Designing a minibinder for a bacterial sugar transporter

This site on a sugar transporter from a Deltaproteobacteria bacterium poses a problem of mixed chemistry. Nonpolar side chains from strands, a helical stretch and loops lie beside tyrosine hydroxyls, charged groups and exposed backbone. A binder has to cover the oily surface without stranding polar groups away from water.

Target sequence: MAPADPRHDRLPRGLLRTPARGSSGRRVGPRNGLPYRIHVGDTLDVRFYSTPELNTKATVRSDGKISLELVGDIEAAAQTPEAFAKILGARYARELRNPTVTVVVQSFGGQVFVAGEVKRPTAISFAHGMTALQAIASAGGFRDTANLHGVVLMRVSNGEYRPHRLALNSAVTGKDLSSDLQLQPADVLYVPRTGIAEVNLIVDQYVKKVLPDLPYIPPIF

Starting binder sequence: MSEKKYTPEELIERAKERLKEKLQELKDEGGFKGPDGEVDEDLMEFIYIVALQYFKYKLQQQQ

Backbone model:
């Protein structure tokens, strides 16, 4: 499947009800999702409180690093913005007196993927705070044949691979939003057809069959 | 003969090729059939995407 053109706006009807646990521009509590980690392709806004002439916006390169004045190339990927700011403060302390550095993700470079019984199965540009329903809305919404009760979220973290069944039927009506999880970059959603039972088990079996055949990644690569 | 060094992008392309081959093998063996007995192409595509994202995750863990 080819990724969707991110400049093409396909969401005239894609606005689902705003989840009760959040609205635009608000803080969502810690139990509402995992902390965001910087991803390749993110644009970071790096600000220096005492040295605003060093303020810059930099894009995380494909090797996971950004290039900054005075300190050169620094690993940004997989760090939270807070942890990265602390790393920068330490590195800039060799060059500046009492550097106070803040890092804000100005734009996200990652994607989430929506497959199955949606109108436009596609890759969706990730935005922090994006939920499963919002991603599905970005994919044109559910088809009439969709099983809203059996949506599967596949997420890979810490070497563990877990399917999560999302019963989005109550979230679509607004009765229970707890299943409308916040997404992370590289999350994959599958919307099965009605009449397919235990889709998460079937998915797990097939994923396990295909993973051993992928190319070996040498430790020294 | 020699030790070939692959870039991360080359490894991803090799993974795509291997994954497509494996999915076709499973399909030829009668896999991916829905309750109506027809091949569920959406399921195949989903498995492809998941496996590829997992491979990319593992690749990034080695930097």
């Amino acid at each position: 499947m080819a990724p969707a053109d991110p400049r093409h706006d396909r969401l005239p009807r894609g606005l689902l009800r705003t989840p009760a646990r959040g609205s635009s521009g608000r803080r969502v509590g810690p139990r509402n999702g995992l902390p965001y980690r910087i991803h390749v392709g993110d644009t970071l806004d790096v600000r220096f409180y005492s040295t605003p002439e060093l303020n810059t916006k930099a894009t995380v390169r494909s090797d996971g690093k950004i290039s900054l004045e005075l300190v050169g190339d620094i690993e940004a990927a997989a760090q939270t913005p807070e942890a990265f700011a602390k790393i920068l403060g330490a590195r800039y302390a060799r060059e500046l007196r009492n550097p106070t550095v803040t890092v804000v993700v100005q734009s996200f470079g990652g994607q989430v993927f929506v497959a199955g019984e949606v109108k436009r199965p596609t890759a969706i540009s990730f935005a922090h705070g994006m939920t499963a329903l919002q991603a599905i809305a970005s994919a044109g919404g559910f088809r009439d044949t969709a099983n809203l009760h059996g949506v599967v979220l596949m997420r890979v973290s810490n070497g563990e691979y877990r399917p999560h069944r999302l019963a989005l039927n109550s979230a679509v009506t607004g009765k229970d939003l707890s299943s409308d999880l916040q997404l992370q970059p590289a999350d994959v959603l599958y919307v099965p057809r009605t009449g397919i039972a235990e889709v998460n088990l079937i998915v797990d079996q097939y994923v396990k069959k295909v993973l051993p055949d992928l190319p070996y990644i040498p430790p020294i690569f | 003969m020699s030790e070939k060094k692959y870039t991360p992008e080359e490894l991803i392309e090799r993974a795509k090729e291997r994954l497509k081959e494996k999915l076709q093998e499973l399909k030829d063996e009668g896999g991916f059939k829905g309750p109506d007995g027809e091949v569920d192409e959406d399921l195949m595509e989903f498995i492809y995407i998941v496996a590829l994202q997992y491979f990319k995750y593992k690749l990034q863990q080695q930097q």

The binder has 63 residues and meets the target with two helices and the loop between them. Residues numbered above 100 belong to the target. All structures and shifts in binding described here are computed, not measured. Each candidate is built on the baseline, the best design so far, and compared with it.

1. What do Q53N, Y54Q and Y57I do in the binder's second helix? Result: The candidate is predicted to bind more tightly and becomes the baseline. Gln53 lies against target Phe113, whereas Asn53 hydrogen-bonds to Tyr161. Gln54 gives up the tyrosine's contact with Val156, keeps Leu211 and hydrogen-bonds to the backbone of Gly159 and Tyr161. Ile57 still covers Val156 and Gly159 but loses a backbone hydrogen bond. The new polar pairings may explain the gain, though no single change can be credited.

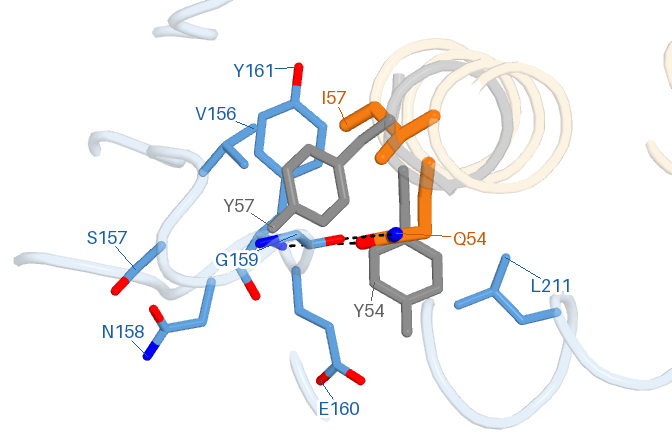
Y54Q and Y57I, with old side chains gray, new ones orange, and target residues including Val156, Gly159 and Tyr161 blue. Each close-up shows one of several predicted models, with close polar atoms joined by dashes; the discussion ignores those that don't recur across predictions.

2. How does L19I fare in the first helix? Result: It comes out ahead in the prediction and is carried forward. The side chain stays on target Val210 but trades Leu214 for Pro212. The binder shifts, bringing its Arg18 and Phe55 onto Pro212 and its Leu23 onto Val210, while Arg18 leaves Asp213 and Pro215. Leucine and isoleucine are equal in size, so the benefit probably comes from shape.

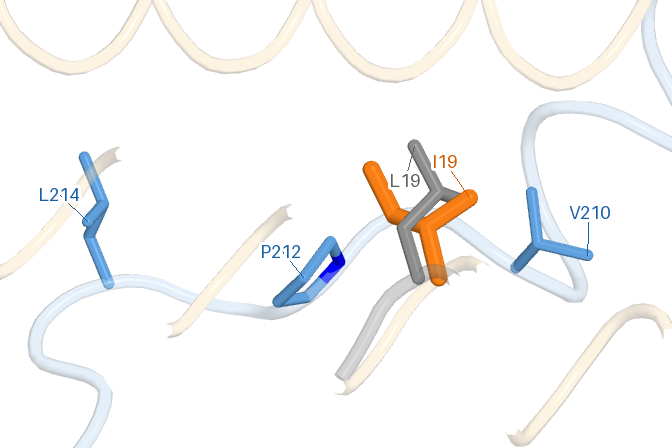
L19I beside target Val210, Pro212 and Leu214.

3. What follows from R14M and L43T, one in each helix? Result: The pair is a predicted loss and is dropped. Arg14 only grazes the target, and Met14 makes no lasting contact. Leu43 rests against target Tyr190, while Thr43 hydrogen-bonds to it instead. That bond may be a poor substitute for nonpolar cover of the ring.

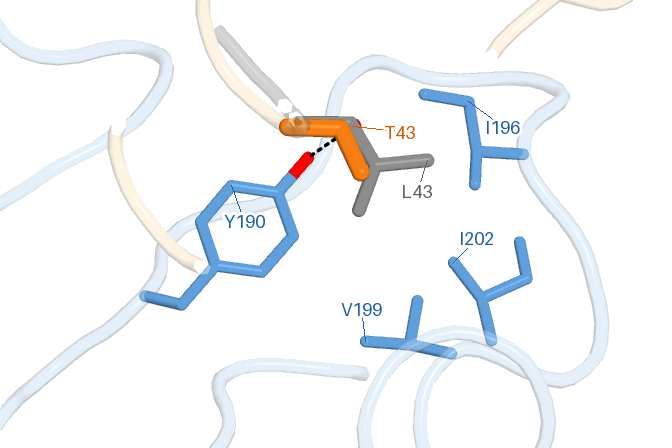
L43T with target Tyr190, Ile196, Val199 and Ile202.

4. What happens with L11V in the first helix and F55D in the second? Result: A weaker binder is expected, so the baseline stands. Position 11 has no steady partner in either form. Phe55 covers target Pro212 and Leu214, but Asp55 merely brushes Pro212, and binder Leu59 and Gln62 also lose Leu214. A small, charged side chain probably suits this oily loop poorly.

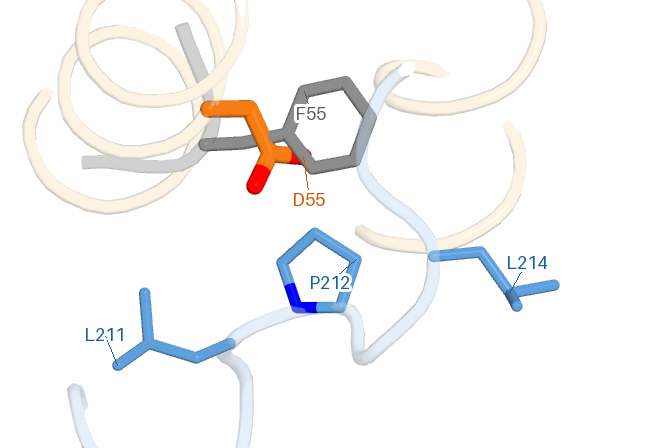
F55D near target Leu211, Pro212 and Leu214.

5. How does the second helix respond to F46L and I57S? Result: The candidate falls far behind in the prediction and is discarded. Phe46 spans the target's strands and helical stretch. Leu46 keeps Met154, Tyr190 and Val203 but loses Val152, Val188 and Val199. Ser57 exchanges the isoleucine's packing for a hydrogen bond to the Gly159 backbone, and the binder moves. Both changes remove nonpolar bulk, so either could be responsible.

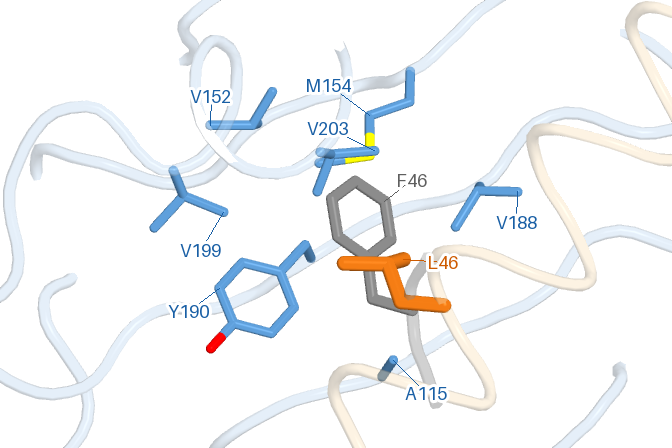
F46L among target residues including Met154, Val188, Tyr190 and Val203.

6. What about F32L in the loop with Q54Y in the second helix? Result: Together they are predicted to be very damaging, and neither is kept. Leu32 stays against target Tyr206 and adds a hydrogen bond through its own backbone. Tyr54 touches Glu160, Tyr161 and Leu211 but lacks the glutamine's bonds to the target backbone. Losing those bonds is a plausible cost, as is losing the ring at position 32.

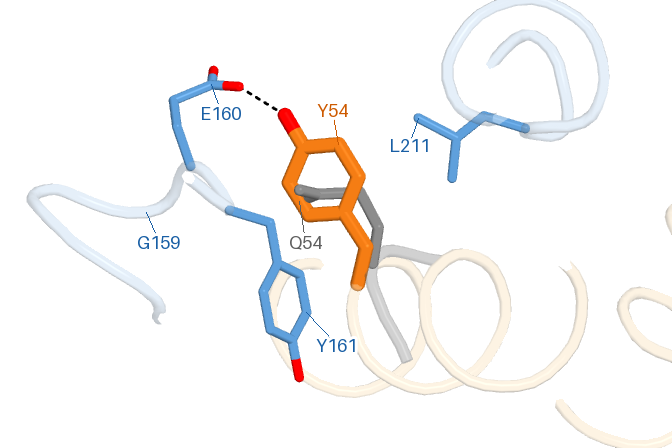
Q54Y with target Gly159, Glu160, Tyr161 and Leu211.

7. Where do L52I, Q54F and I57Y, all in the second helix, lead? Result: The predicted loss is large, and the baseline holds. Position 52 stays out of the interface. Phe54 reaches target Leu214, but its ring cannot supply the glutamine's hydrogen bonds. Tyr57 keeps Val156 and Gly159 while losing Tyr161. The binder also shifts, taking its Arg18 and Ile19 off Pro212. Extra aromatic bulk apparently fails to compensate.

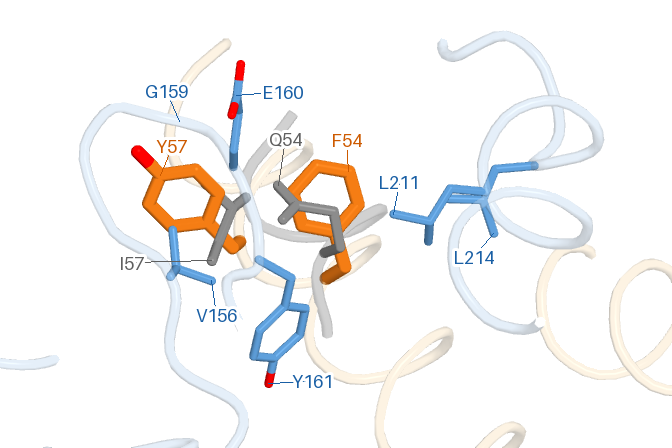
Q54F and I57Y with target residues including Val156, Tyr161 and Leu214.

8. What is the effect of V50D, A51V and F55V in the second helix? Result: A far weaker binder is expected, and the set is dropped. In the baseline, Val50 sits among target Met154, Tyr161, Val188 and Val207, Ala51 skims the surface, and Phe55 covers Pro212 and Leu214. The candidate cannot be placed reliably, so its contacts are unknown. Burying a charge at position 50 is a likely, though unisolated, cause.

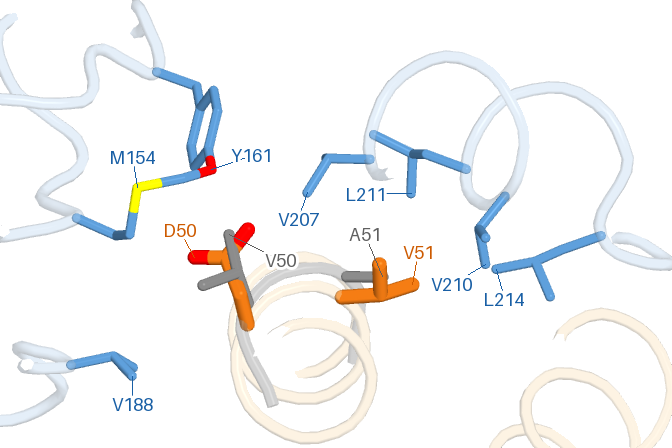
V50D and A51V with target residues including Met154, Val188 and Val207.

9. How do K22E in the first helix and D42Q and I49W in the second perform? Result: This candidate is predicted to bind more weakly and is set aside. Glu22 keeps the lysine's contact with target Val210. Gln42 replaces a like-charge pairing with a hydrogen bond to Glu117. However, Trp49 loses the isoleucine's hold on Phe113 and Val188, and binder Asn53 no longer bonds to Tyr161. These losses may outweigh the new bond.

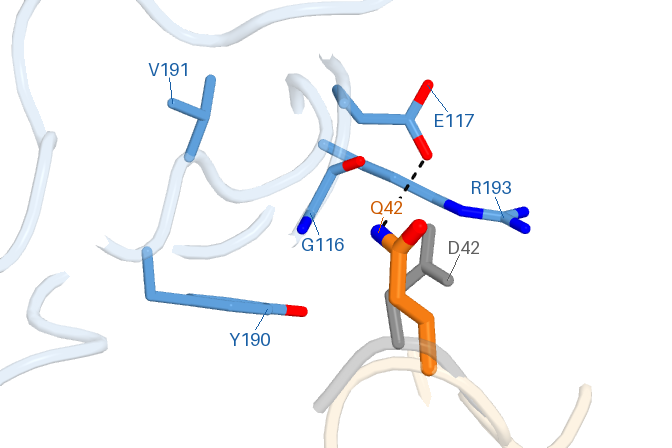
D42Q near target residues including Gly116, Glu117 and Tyr190.

10. What comes of F46Y, V50P and Q54M in the second helix? Result: They are predicted to be severely damaging and go no further. The original residues all meet the target's strands, but no trustworthy arrangement emerges for their replacements. On chemical grounds, Tyr46 brings a hydroxyl to a nonpolar pocket, Pro50 could break the helix, and Met54 lacks the glutamine's hydrogen-bonding amide.

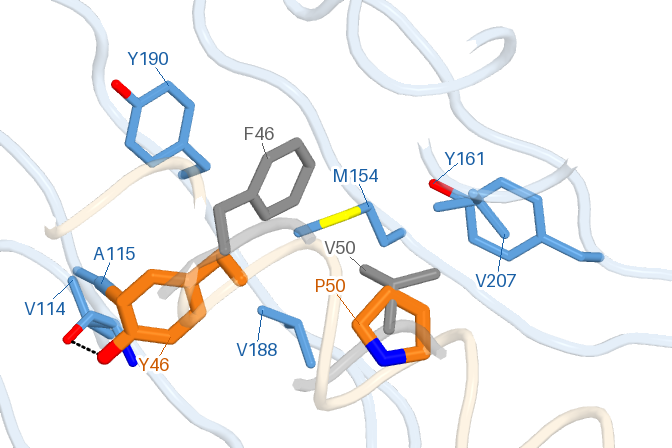
F46Y and V50P with target residues including Met154, Val188 and Tyr190.

11. What does F32V do alone in the loop? Result: It brings a large predicted loss, so Phe32 stays. Valine still touches target Tyr206 and adds Ile202, so the contacts do not explain the outcome. Leucine here also belongs to a candidate predicted to be much weaker, which suggests that the ring matters, perhaps for aromatic packing or loop shape.

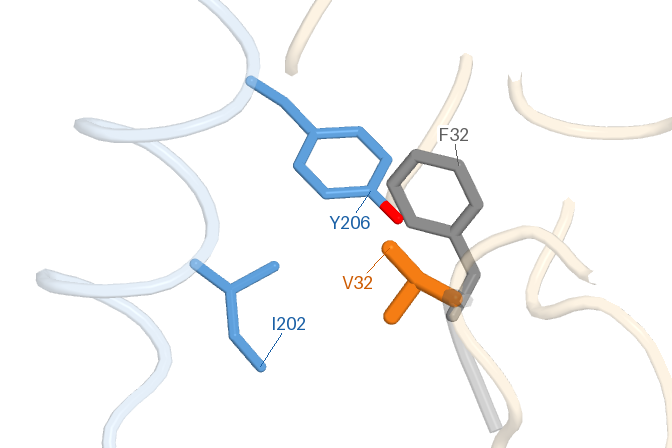
F32V beside target Ile202 and Tyr206.

12. How do D42Y and Q60A, at opposite ends of the second helix, compare with the baseline? Result: They are predicted to be tolerated, with little difference, and are not adopted. Tyr42 keeps target Gly116 and spreads onto Glu117 and Pro121, while Ala60 loses only a glancing contact. Removing the negative charge near Glu117 brings no evident benefit here.

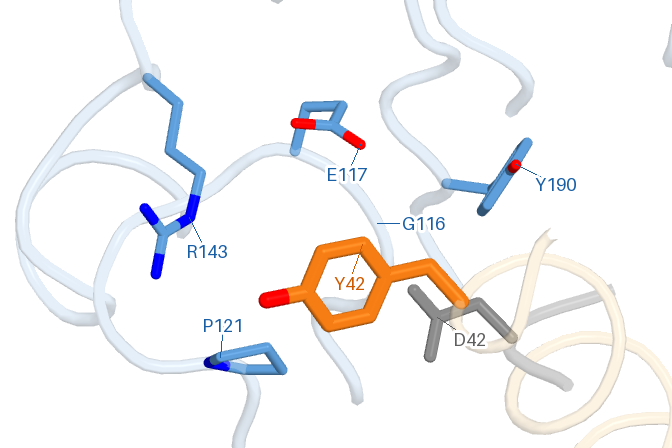
D42Y with target residues including Gly116, Glu117 and Pro121.

13. What happens with G31Q in the loop and D42G in the second helix? Result: The pair is predicted to be advantageous and enters the baseline. Gly31 hardly reaches target Tyr206, whereas Gln31 lies against it and forms a hydrogen bond. Gly42 removes the charge near Glu117 and only brushes Gly116 and Tyr190. Added contact and reduced repulsion could both contribute, although candidate 12 suggests that charge removal alone may not suffice.

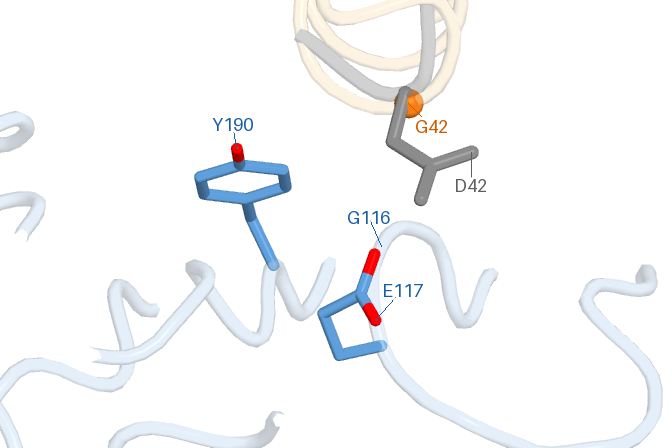
D42G near target Gly116, Glu117 and Tyr190.

14. What about L11Q in the first helix with Q31F in the loop? Result: Predicted binding is about the same, and the baseline is retained. Gln11 gains a contact with target Ile217. Phe31 loses the hydrogen bond to Tyr206 but rests against Tyr206 and Lys209, while some packing elsewhere disappears. The gains and losses may cancel.

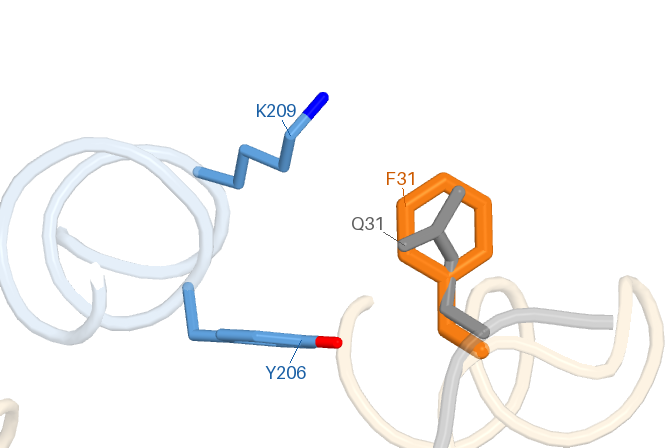
Q31F beside target Tyr206 and Lys209.

15. How do N53Y and I57F fare in the second helix? Result: They come out behind in the prediction and are left out. Tyr53 gains target Phe113 but loses the hydrogen bond to Tyr161. Phe57 touches only Val156, where isoleucine also meets Gly159 and Tyr161. Compact side chains seem to fit this strand edge better.

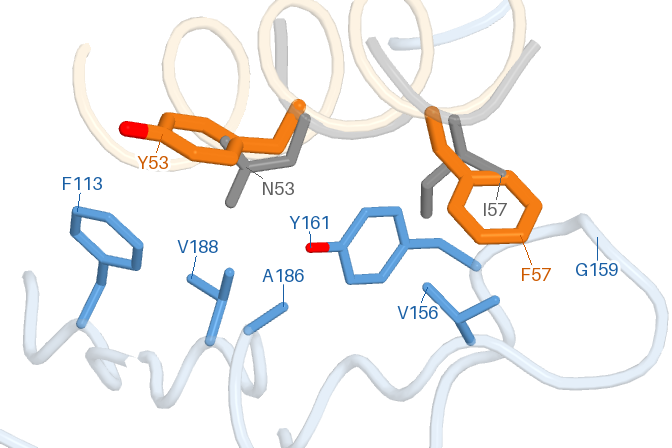
N53Y and I57F with target residues including Phe113, Val156 and Tyr161.

16. What do the neighbouring changes N53Q and Q54F do? Result: The candidate is predicted to bind far more weakly and is not kept. Gln53 touches target Phe113 and Tyr161, and Phe54 touches Tyr161 and Leu211, but both positions lose their hydrogen bonds. Binder Arg18 and Phe55 also leave Pro212. Packing alone appears unable to replace the polar pairings.

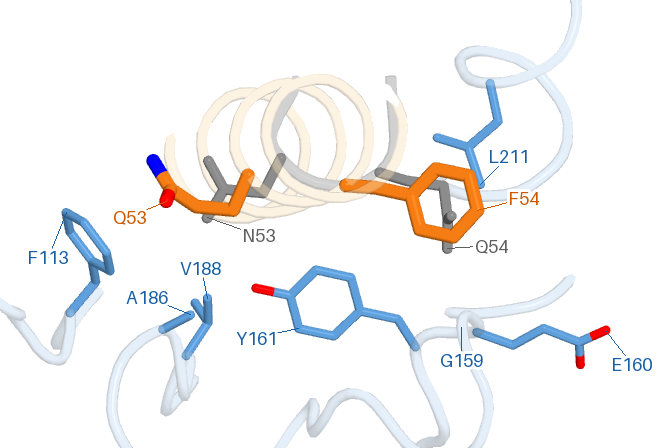
Q54F and N53Q with target residues including Phe113, Gly159 and Tyr161.

The best design is candidate 13, which is predicted to bind far more tightly than the start and has a confidently modelled interface. It carries L19I, G31Q, D42G, Q53N, Y54Q and Y57I.

Final binder sequence: MSEKKYTPEELIERAKERIKEKLQELKDEGQFKGPDGEVDEGLMEFIYIVALNQFKIKLQQQQ

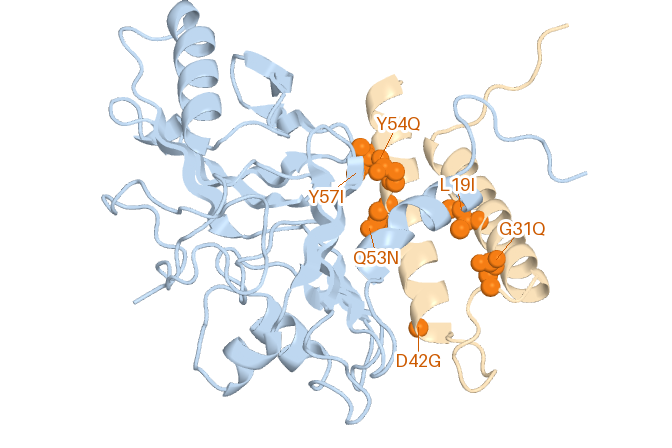
The final complex, with the target pale blue, the binder pale orange and side chains that differ from the start as orange spheres.

What does this target want from a binder? The predictions favor a nonpolar core along the second helix: Phe46 and Val50 between the target's strands and helical stretch, supported by Leu43, Ile47 and Ile49. Binder Ile19 and Phe55 extend that cover over target Val210, Pro212 and Leu214. Beside target Tyr206, they favor Phe32, with room for glutamine or phenylalanine at position 31.

Around target Gly159 and Tyr161, the predictions favor hydrogen-bonding amides, Asn53 and Gln54, alongside a compact Ile57. Position 42 appears permissive. They argue against charges on the nonpolar face, proline within the second helix, smaller residues at 32 and 46, and aromatic replacements at 49, 53, 54 and 57. Apart from the evidence for Ile19 and Phe32, these preferences rest on combined changes or modelled contacts.